# Antibody substitutions at a mixed polar and nonpolar site on the *Pseudomonas aeruginosa* pilotin

This site on the type 3 secretion system pilotin of *Pseudomonas aeruginosa* posed a problem of mixed chemistry. Charged side chains and exposed backbone groups lay beside small hydrophobic patches, so an antibody Fv had to cover nonpolar surface without leaving polar groups stripped of water and unpaired. The structures described here were modeled, and every effect on binding is a prediction drawn from them, not a measurement.

Target sequence: QPAPMSPKVTVGGSVGGVSLQARQAQLRLRLYAVVQGRMQTIAERRYRVSGLPLRYAFDLEVDRLEGEALYLRTELSWVGVAAVQASAWQQVAAGVDERVRLVRRDCFPNCTAARPEERSGND

Starting Fv: VH: QVQLVQSGAEVKKPGASVKVSCKASGYTFTNGLIHWVRQAPGQGLEWMGRIRPATGKAKYAPRLQDRVTMTRDTSTSTVYMELSSLRSEDTAVYYCARTEIGGDDFYWGQGTTVTVSS VL: DVVMTQSPLSLPVTLGQPASISCKSSQSLYLPEVGNMLHWFQQRPGQSPRRLIYKASNRDSGVPDRFSGSGSGTDFTLKISRVEAEDVGVYYCMQNLQLPLTFGQGTRLEIK

Backbone model:
């Protein structure tokens, strides 16, 4: 039976692991797929938050899922400040409640370097 | 608990076709992929392809794509693998296996023996 | 297609002794920050395969700690520190970096 529209699956869960101490923050979540030996960004969500945990969701069209494995990068920054303060990187699956536990940078909460996380470096 | 239950053994003549079923339970049927892997007697594992039950779309191993068709029936949570123009070399145990979308662990069915003999 | 080559194909081992199985791929299986897209499966006689090791070195839940995996890029090894009778079977490496998924030829482990 053909589907009338492209069916969807959800990658979602919660983000936590740091205290925002009443500051306004932005969370940037980027979802990646491994496609024929390469990483590709397939979705992005941004949330403005004043507290954690945050519930997040990516509703993905199954027909547009090209890759086999999925990975999620989560970055926290303060509103008005570009520097990433905390981040996480993990494999995820659709239909699983995927909890994200942010890891603070050593400079948290006062990071000023504008370089986002470098996974091959010290952060 | 994830379960994949396959249809029973088959004996076929060369040139015929075989259709093996794989009934899934213990999870949302459309929330995964079903792979088919075969194993000839005394030989290793060969990936045949996989189907996305949510859409019914499949990708096949290039070596088999001219002869294999995978389909599904969402109302019965069942996937089918059909292999045509059978040869004696197609004698094997045929497994279905499930992975989560995004994941890489396999949940295997019990296997279906297909024997092709003249 | 990524070609996966295992050695040895037959591995008779004395009970209680170590065993080592090599798997080589025709191209690198390594992705930065993801790791090696290489997995090890065990197939006991008369049974379906099961995964033992994922991403080269991570043991699956319920897998005894006598099993370990190592290697990176194109060269990988599965080791059993002390072989037990229940370890008899065929061991396969498999890559899922790209389609088609491909397995090594298998290594048949037997007790001498």
């Amino acid at each position: 039976q053909p589907a009338p529209m492209s069916p969807k699956v959800t990658v979602g869960g919660s983000v936590g692991g740091v205290s925002l101490q009443a500051r306004q923050a932005q969370l940037r979540l980027r979802l990646y797929a491994v496609v024929q030996g390469r990483m590709q960004t397939i979705a992005e969500r941004r949330y403005r938050v004043s507290g954690l945990p945050l519930r997040y969701a990516f509703d993905l069209e199954v027909d547009r899922l090209e890759g086999e494995a999925l990975y999620l990068r989560t970055e926290l920054s303060w509103v008005g400040v570009a520097a990433v303060q905390a981040s996480a990187w993990q494999q995820v699956a659709a239909g699983v409640d995927e909890r994200v536990r942010l890891v603070r940078r050593d400079c948290f909460p006062n990071c000023t370097a504008a370089r986002p996380e470098e996974r091959s470096g010290n952060d | 608990q994830v379960q994949l239950v396959q249809s029973g053994a088959e004996v076929k003549k060369p040139g015929a076709s075989v259709k093996v079923s794989c009934k899934a339970s213990g999870y949302t049927f459309t929330n995964g992929l079903i792979h088919w892997v075969r194993q000839a007697p005394g030989q290793g594992l060969e990936w045949m392809g996989r189907i996305r039950p949510a859409t019914g779309k499949a990708k096949y191993a290039p070596r088999l794509q001219d002869r294999v068709t995978m389909t599904r029936d969402t109302s019965t949570s069942t996937v089918y693998m059909e292999l045509s123009s059978l040869r004696s070399e197609d004698t094997a145990v045929y497994y279905c296996a499930r992975t989560e979308i995004g994941g890489d662990d396999f949940y295997w069915g019990q296997g279906t023996t297909v024997t092709v003999s003249s | 297609d990524v070609v996966m080559t295992q050695s040895p194909l037959s591995l008779p081992v004395t009970l209680g002794q170590p065993a080592s199985i090599s798997c080589k791929s025709s191209q690198s299986l390594y992705l930065p920050e993801v790791g090696n897209m290489l997995h090890w499966f065990q197939q006991r006689p008369g049974q379906s395969p099961r995964r033992l090791i994922y991403k080269a070195s991570n043991r699956d839940s319920g897998v005894p700690d006598r099993f370990s995996g190592s290697g990176s890029g194109t060269d990988f090894t599965l080791k059993i520190s002390r072989v037990e009778a229940e370890d008899v079977g065929v061991y396969y490496c498999m890559q899922n970096l790209q389609l088609p998924l491909t397995f090594g030829q298998g290594t048949r482990l037997e007790i001498k």

Residues are numbered sequentially along each chain. Each mutant was built on and compared with the current lead, initially the starting Fv.

## Heavy-chain T55N

The CDR-H2 substitution T55N was predicted to strengthen binding greatly. Threonine had rested against target P7 and V62. Asparagine gave up P7, kept V62 and added a hydrogen bond to target D63. Its amide reaches farther than the threonine hydroxyl, which probably suited the neighboring carboxylate. This mutant became the current lead.

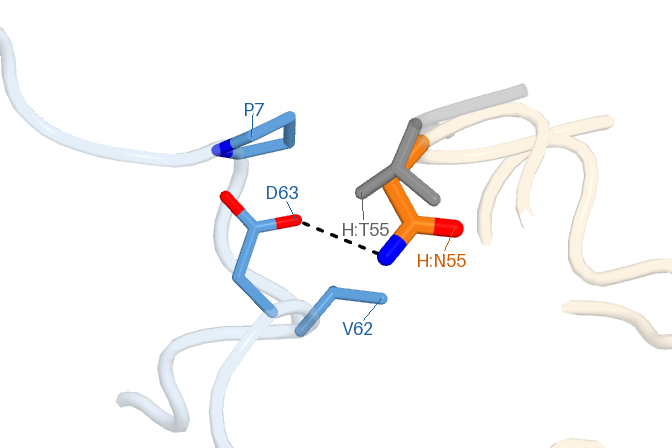
Heavy-chain T55N is shown with the old side chain in gray, the new one in orange, and target P7, V62 and D63 in blue. Throughout, dashed lines are the polar contacts of just the one model drawn; the text follows the consensus of the predictions, so the two can differ.

## Light-chain V34N/L97S

V34N/L97S ranked far lower than the current lead. In CDR-L1, V34 had packed against target M39 and Y71, while L97 in CDR-L3 had lain against target G37 and shared a backbone hydrogen bond with it. The mutant could not be placed reliably on the target, so its contacts were uncertain. Loss of nonpolar surface was a plausible cause, but neither substitution was tested alone.

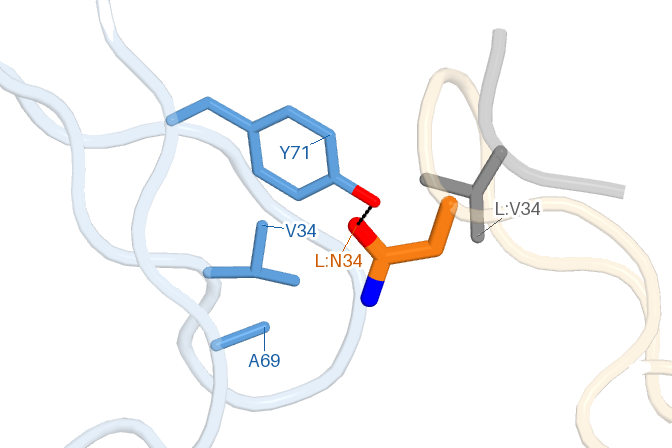
Light-chain V34N is shown near target V34, A69 and Y71, with the previous binder superimposed on the new pose.

## Heavy-chain I101Y

With I101Y in CDR-H3, the Fv was predicted to bind more weakly. Isoleucine had contacted target V9 and A94, with a backbone hydrogen bond to A94. Tyrosine kept these interactions and also reached target V62 and L65. However, heavy-chain R52 lost its packing against L65 and its hydrogen bond to the target G67 backbone, suggesting that the ring gained its place at a neighbor's expense.

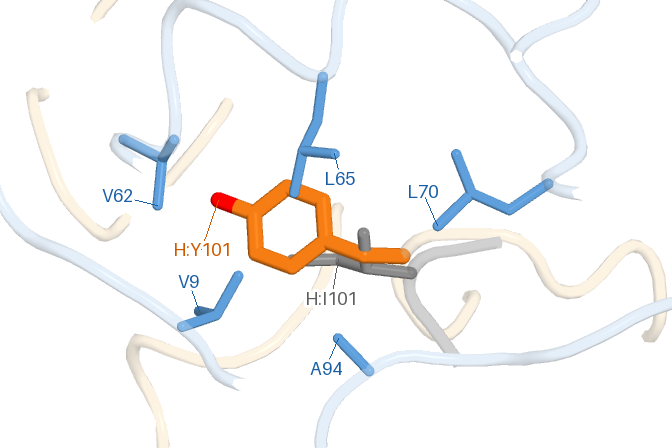
Heavy-chain I101Y is shown among target V9, V62, L65, L70 and A94.

## Heavy-chain I101F

I101F was computed to be unfavorable. Phenylalanine preserved the isoleucine contacts and extended to target L65 and L70, while heavy-chain R52 lost both its packing and its hydrogen bond at L65. Since the ring fared poorly with or without a hydroxyl, aromatic bulk was the likelier problem. The current lead kept isoleucine.

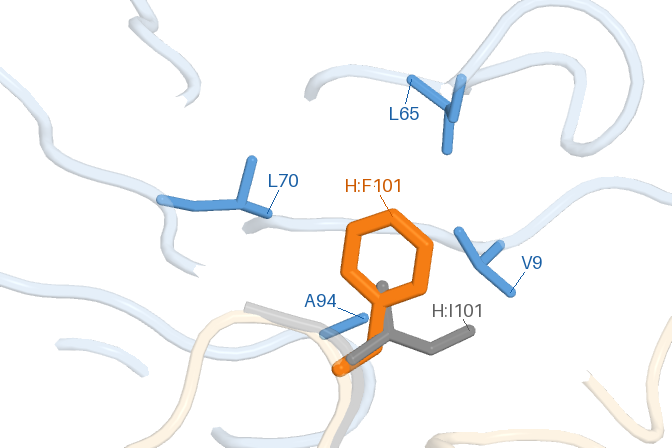
Heavy-chain I101F is shown with target V9, L65, L70 and A94.

## Heavy-chain R50S

R50S in CDR-H2 was predicted to weaken binding. Arginine had formed a salt bridge with target E68, whereas the short, neutral serine made no lasting contact. Nearby, heavy-chain R52 lost its hydrogen bonds to the backbone of target L65 and G67. R50 may therefore have both paired with a charge and helped seat the loop.

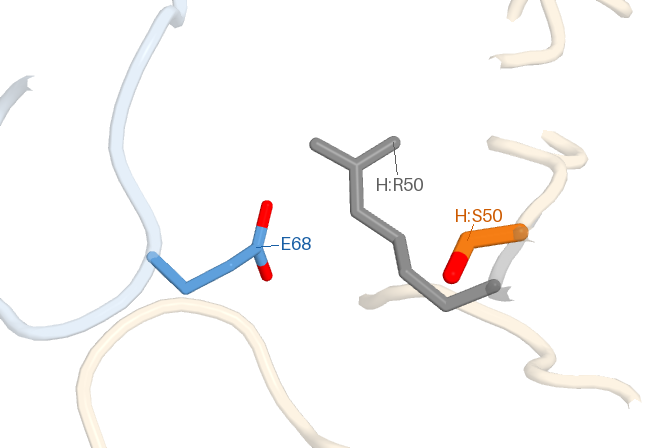
Heavy-chain R50S is shown beside target E68.

## Heavy-chain N31D/I34M with light-chain Q98R

Combining heavy-chain N31D/I34M with light-chain Q98R left predicted binding essentially unchanged. In CDR-H1, residue 31 left target A94 and only grazed V9, and residue 34 made no persistent contact in either form. In CDR-L3, arginine kept the glutamine's packing against target Q36 and added a hydrogen bond to its backbone. Heavy-chain G102 lost a backbone hydrogen bond with target E68, so gains and losses may have canceled. The mutant was not carried forward.

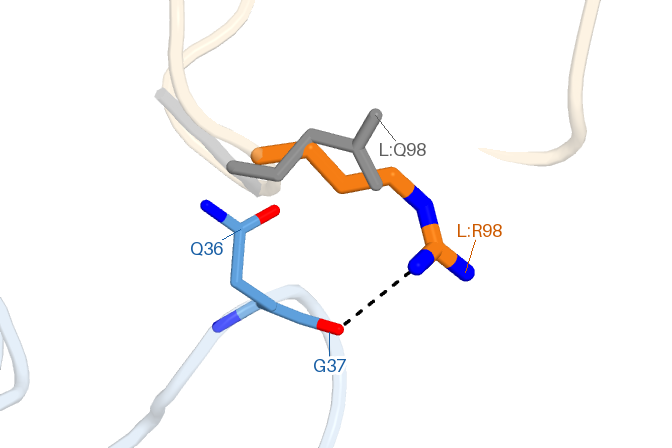
Light-chain Q98R is shown with target Q36 and G37.

## Light-chain E33D

The CDR-L1 mutant E33D ranked about level with the current lead. Like glutamate, aspartate formed a salt bridge with target R73, lay against W89 and hydrogen-bonded to it through the binder backbone. The site apparently accepted either length of acid, and E33 was retained.

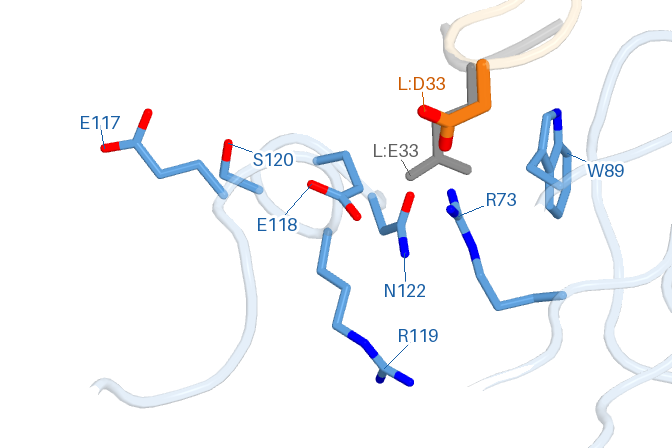
Light-chain E33D is shown with target R73, W89 and nearby C-terminal residues, including E117 and R119.

## Light-chain P32H/Q98L

P32H/Q98L was predicted to bind more weakly. Proline in CDR-L1 had made no stable contact, and histidine only brushed target M39. Leucine in CDR-L3 packed against target Q36 as glutamine had. These local contacts did not explain the decline. Removing proline may have loosened its loop, but the two effects could not be separated.

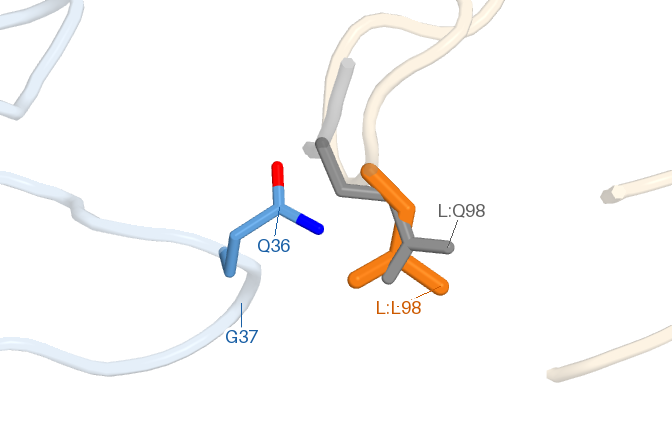
Light-chain Q98L is shown next to target Q36 and G37.

## Heavy-chain N31S/A54L/G103D

N31S/A54L/G103D, spanning all three heavy-chain CDRs, was computed to be strongly unfavorable. S31 lost the contact with target A94, while L54 added target P7 to the V62 contact that alanine had made. G103 had skimmed target Q91, V92 and A93, and aspartate instead lay at the fringe of E68 and Q91. An acid near E68, or the loss of glycine's flexibility, could have been costly, although no single substitution could be blamed.

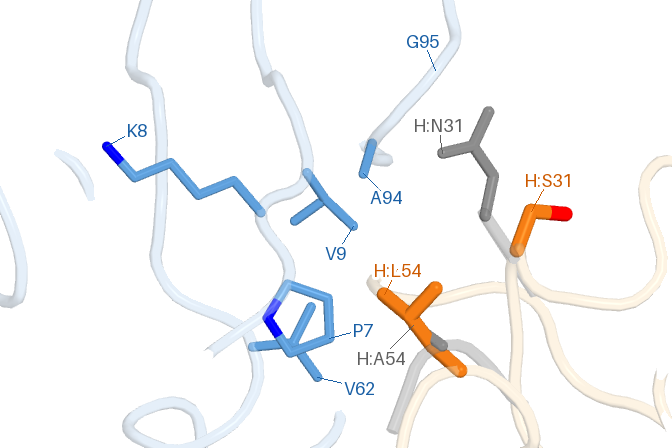
Heavy-chain A54L and N31S are shown with target P7, K8, V9, V62, A94 and G95.

## Light-chain M37Y

M37Y in CDR-L1 ranked lower. Methionine had made only glancing contact with target A69 and Y71, whereas tyrosine packed against target V34 and hydrogen-bonded to Y71. Across the interface, heavy-chain R52 lost its hold on target L65, and heavy-chain I101 lost target V9. The larger side chain may have shifted the Fv enough to outweigh the local gain.

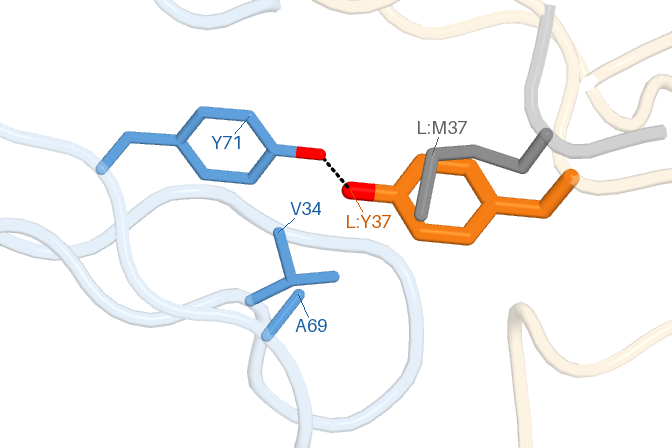
Light-chain M37Y is shown with target V34, A69 and Y71.

## Heavy-chain N31D/R52K

N31D/R52K was predicted to strengthen binding slightly and became the current lead. D31 kept the contact with target A94 and added G95. R52 had packed against target L65 and hydrogen-bonded to the backbone of L65 and G67. Lysine instead packed against V62 and bonded to the backbone of V62 and L65. Its compact ammonium group may have fitted these carbonyls better, though this mutant did not isolate that effect.

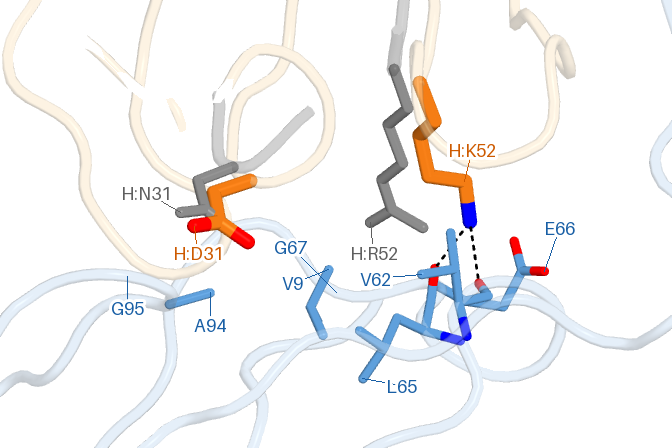
Heavy-chain R52K and N31D are shown with target residues including V62, L65, G67, A94 and G95.

## Heavy-chain D31N/K52R with light-chain Q98R

Heavy-chain D31N/K52R together with light-chain Q98R was computed to be unfavorable. N31 still touched target A94 and G95, and R52 returned to L65 and G67, giving up V62. Light-chain R98 gained its hydrogen bond to the target Q36 backbone, but light-chain L99 lost its own bond to Q36. The result was consistent with a preference for lysine at heavy-chain position 52.

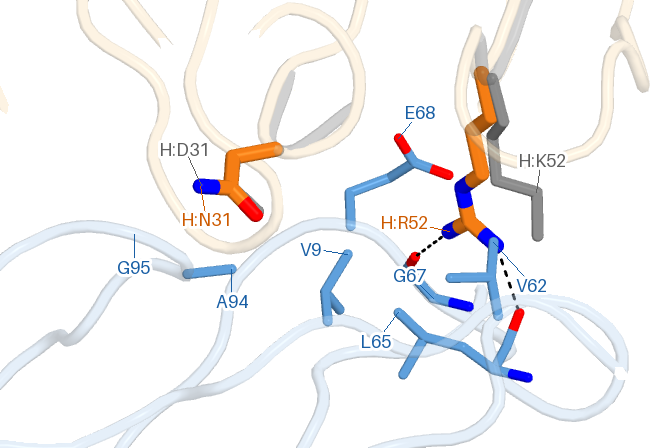
Heavy-chain K52R and D31N are shown with target residues including V62, L65, G67, E68 and A94.

## Heavy-chain D31N/E100L with light-chain Q98R

The mutant carrying heavy-chain D31N/E100L and light-chain Q98R was predicted to bind more tightly. N31 kept target A94 but lost G95, and light-chain R98 added a hydrogen bond to the target Q36 backbone and packing against G37. In CDR-H3, leucine lay against target A93 as glutamate had, plausibly covering the methyl group without the cost of desolvating a charge. All three substitutions entered the current lead, with their individual shares unresolved.

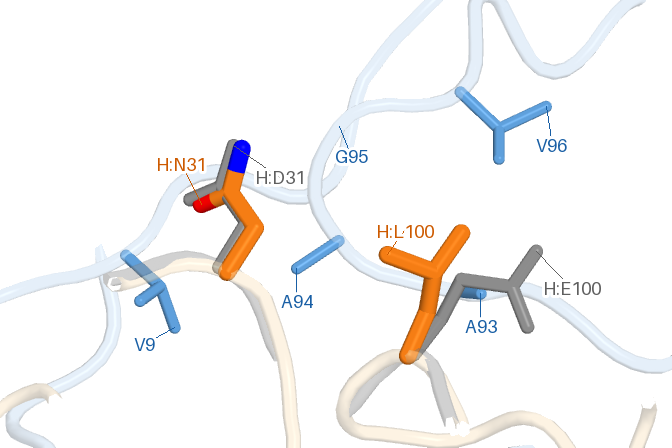
Heavy-chain D31N and E100L are shown with target V9, A93, A94, G95 and V96.

## Heavy-chain N31D

N31D alone made no appreciable difference to predicted binding. Aspartate kept target A94 and again reached G95, evidently to little effect. This suggested that position 31 had contributed little to the two preceding gains, and N31 stayed.

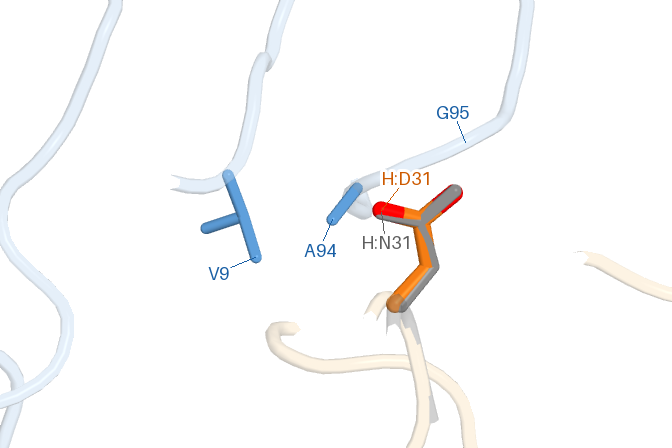
Heavy-chain N31D is shown near target V9, A94 and G95.

## Heavy-chain L100Q

L100Q was predicted to weaken binding. Glutamine traded leucine's packing against target A93 for a hydrogen bond to the A94 backbone, and light-chain L31 and V34 both lost contact with target M39. This single substitution supported the view that nonpolar packing was worth more here than a polar bond.

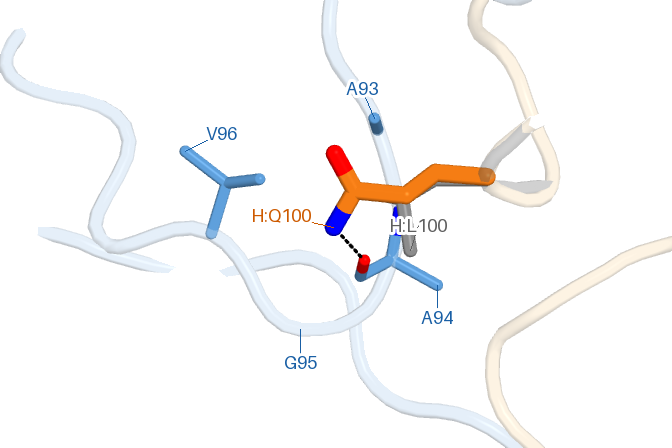
Heavy-chain L100Q is shown along target A93, A94, G95 and V96.

## Heavy-chain K52H/L100H/I101V

K52H/L100H/I101V ranked lower than the current lead. H52 still touched target V62 but lacked lysine's hydrogen bonds to the backbone. H100 contacted target V96 instead of A93. V101 kept the backbone bond with target A94 but no longer reached V9. Any of these losses could have contributed, and the mutant was set aside.

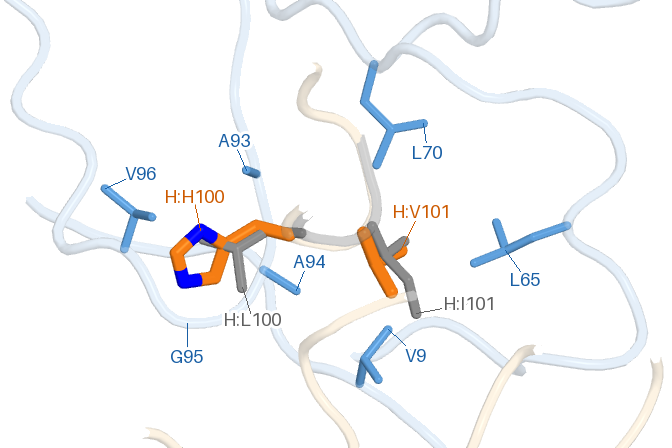
Heavy-chain I101V and L100H are shown with target residues including V9, A93, A94 and V96.

## Heavy-chain R52K/T55N/E100L with light-chain Q98R

The best design overall carried heavy-chain R52K/T55N/E100L and light-chain Q98R. It ranked far higher than the starting Fv, and its interface was modeled with confidence.

Final Fv: VH: QVQLVQSGAEVKKPGASVKVSCKASGYTFTNGLIHWVRQAPGQGLEWMGRIKPANGKAKYAPRLQDRVTMTRDTSTSTVYMELSSLRSEDTAVYYCARTLIGGDDFYWGQGTTVTVSS VL: DVVMTQSPLSLPVTLGQPASISCKSSQSLYLPEVGNMLHWFQQRPGQSPRRLIYKASNRDSGVPDRFSGSGSGTDFTLKISRVEAEDVGVYYCMQNLRLPLTFGQGTRLEIK

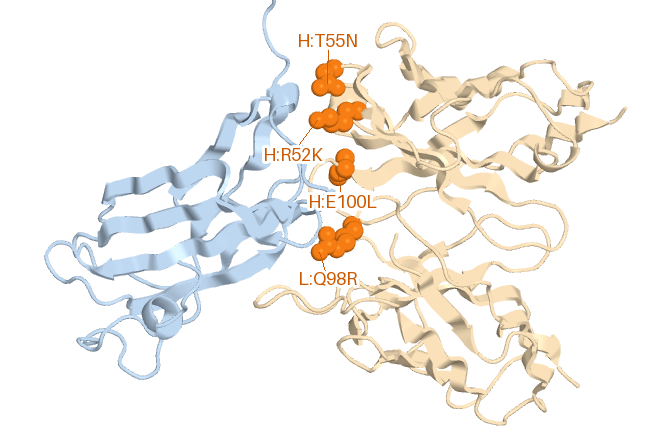
The whole final complex is shown with the target in pale blue, the binder in pale orange and the side chains that differ from the start as orange spheres.

## What the predictions favored

Along target residues 62 to 68, the predictions favored positive charges and hydrogen-bond donors. Heavy-chain R50, K57 and K59 paired with target E68, D63 and E66, respectively, and heavy-chain K52 engaged backbone carbonyls. Asparagine at heavy-chain position 55, bonded to target D63, gave the clearest gain from a single substitution.

In CDR-H3, medium-sized aliphatic side chains were preferred, with L100 against target A93 and I101 against V9. The backbone of heavy-chain I101 and G102 bonded to target A94, L70 and Q91.

Light-chain position 33 accepted either acid opposite target R73. Light-chain V34 and L97 appeared best left nonpolar, though they were tested only together. Light-chain R98 fitted against target Q36 without an established benefit of its own, and heavy-chain position 31 tolerated asparagine or aspartate.

The predictions argued against aromatic rings at heavy-chain position 101, tyrosine at light-chain position 37, polar replacements for heavy-chain L100 and loss of the heavy-chain R50 salt bridge. Heavy-chain N31S/A54L/G103D was strongly disfavored as a set. Extra local contacts were a poor guide when established ones disappeared elsewhere.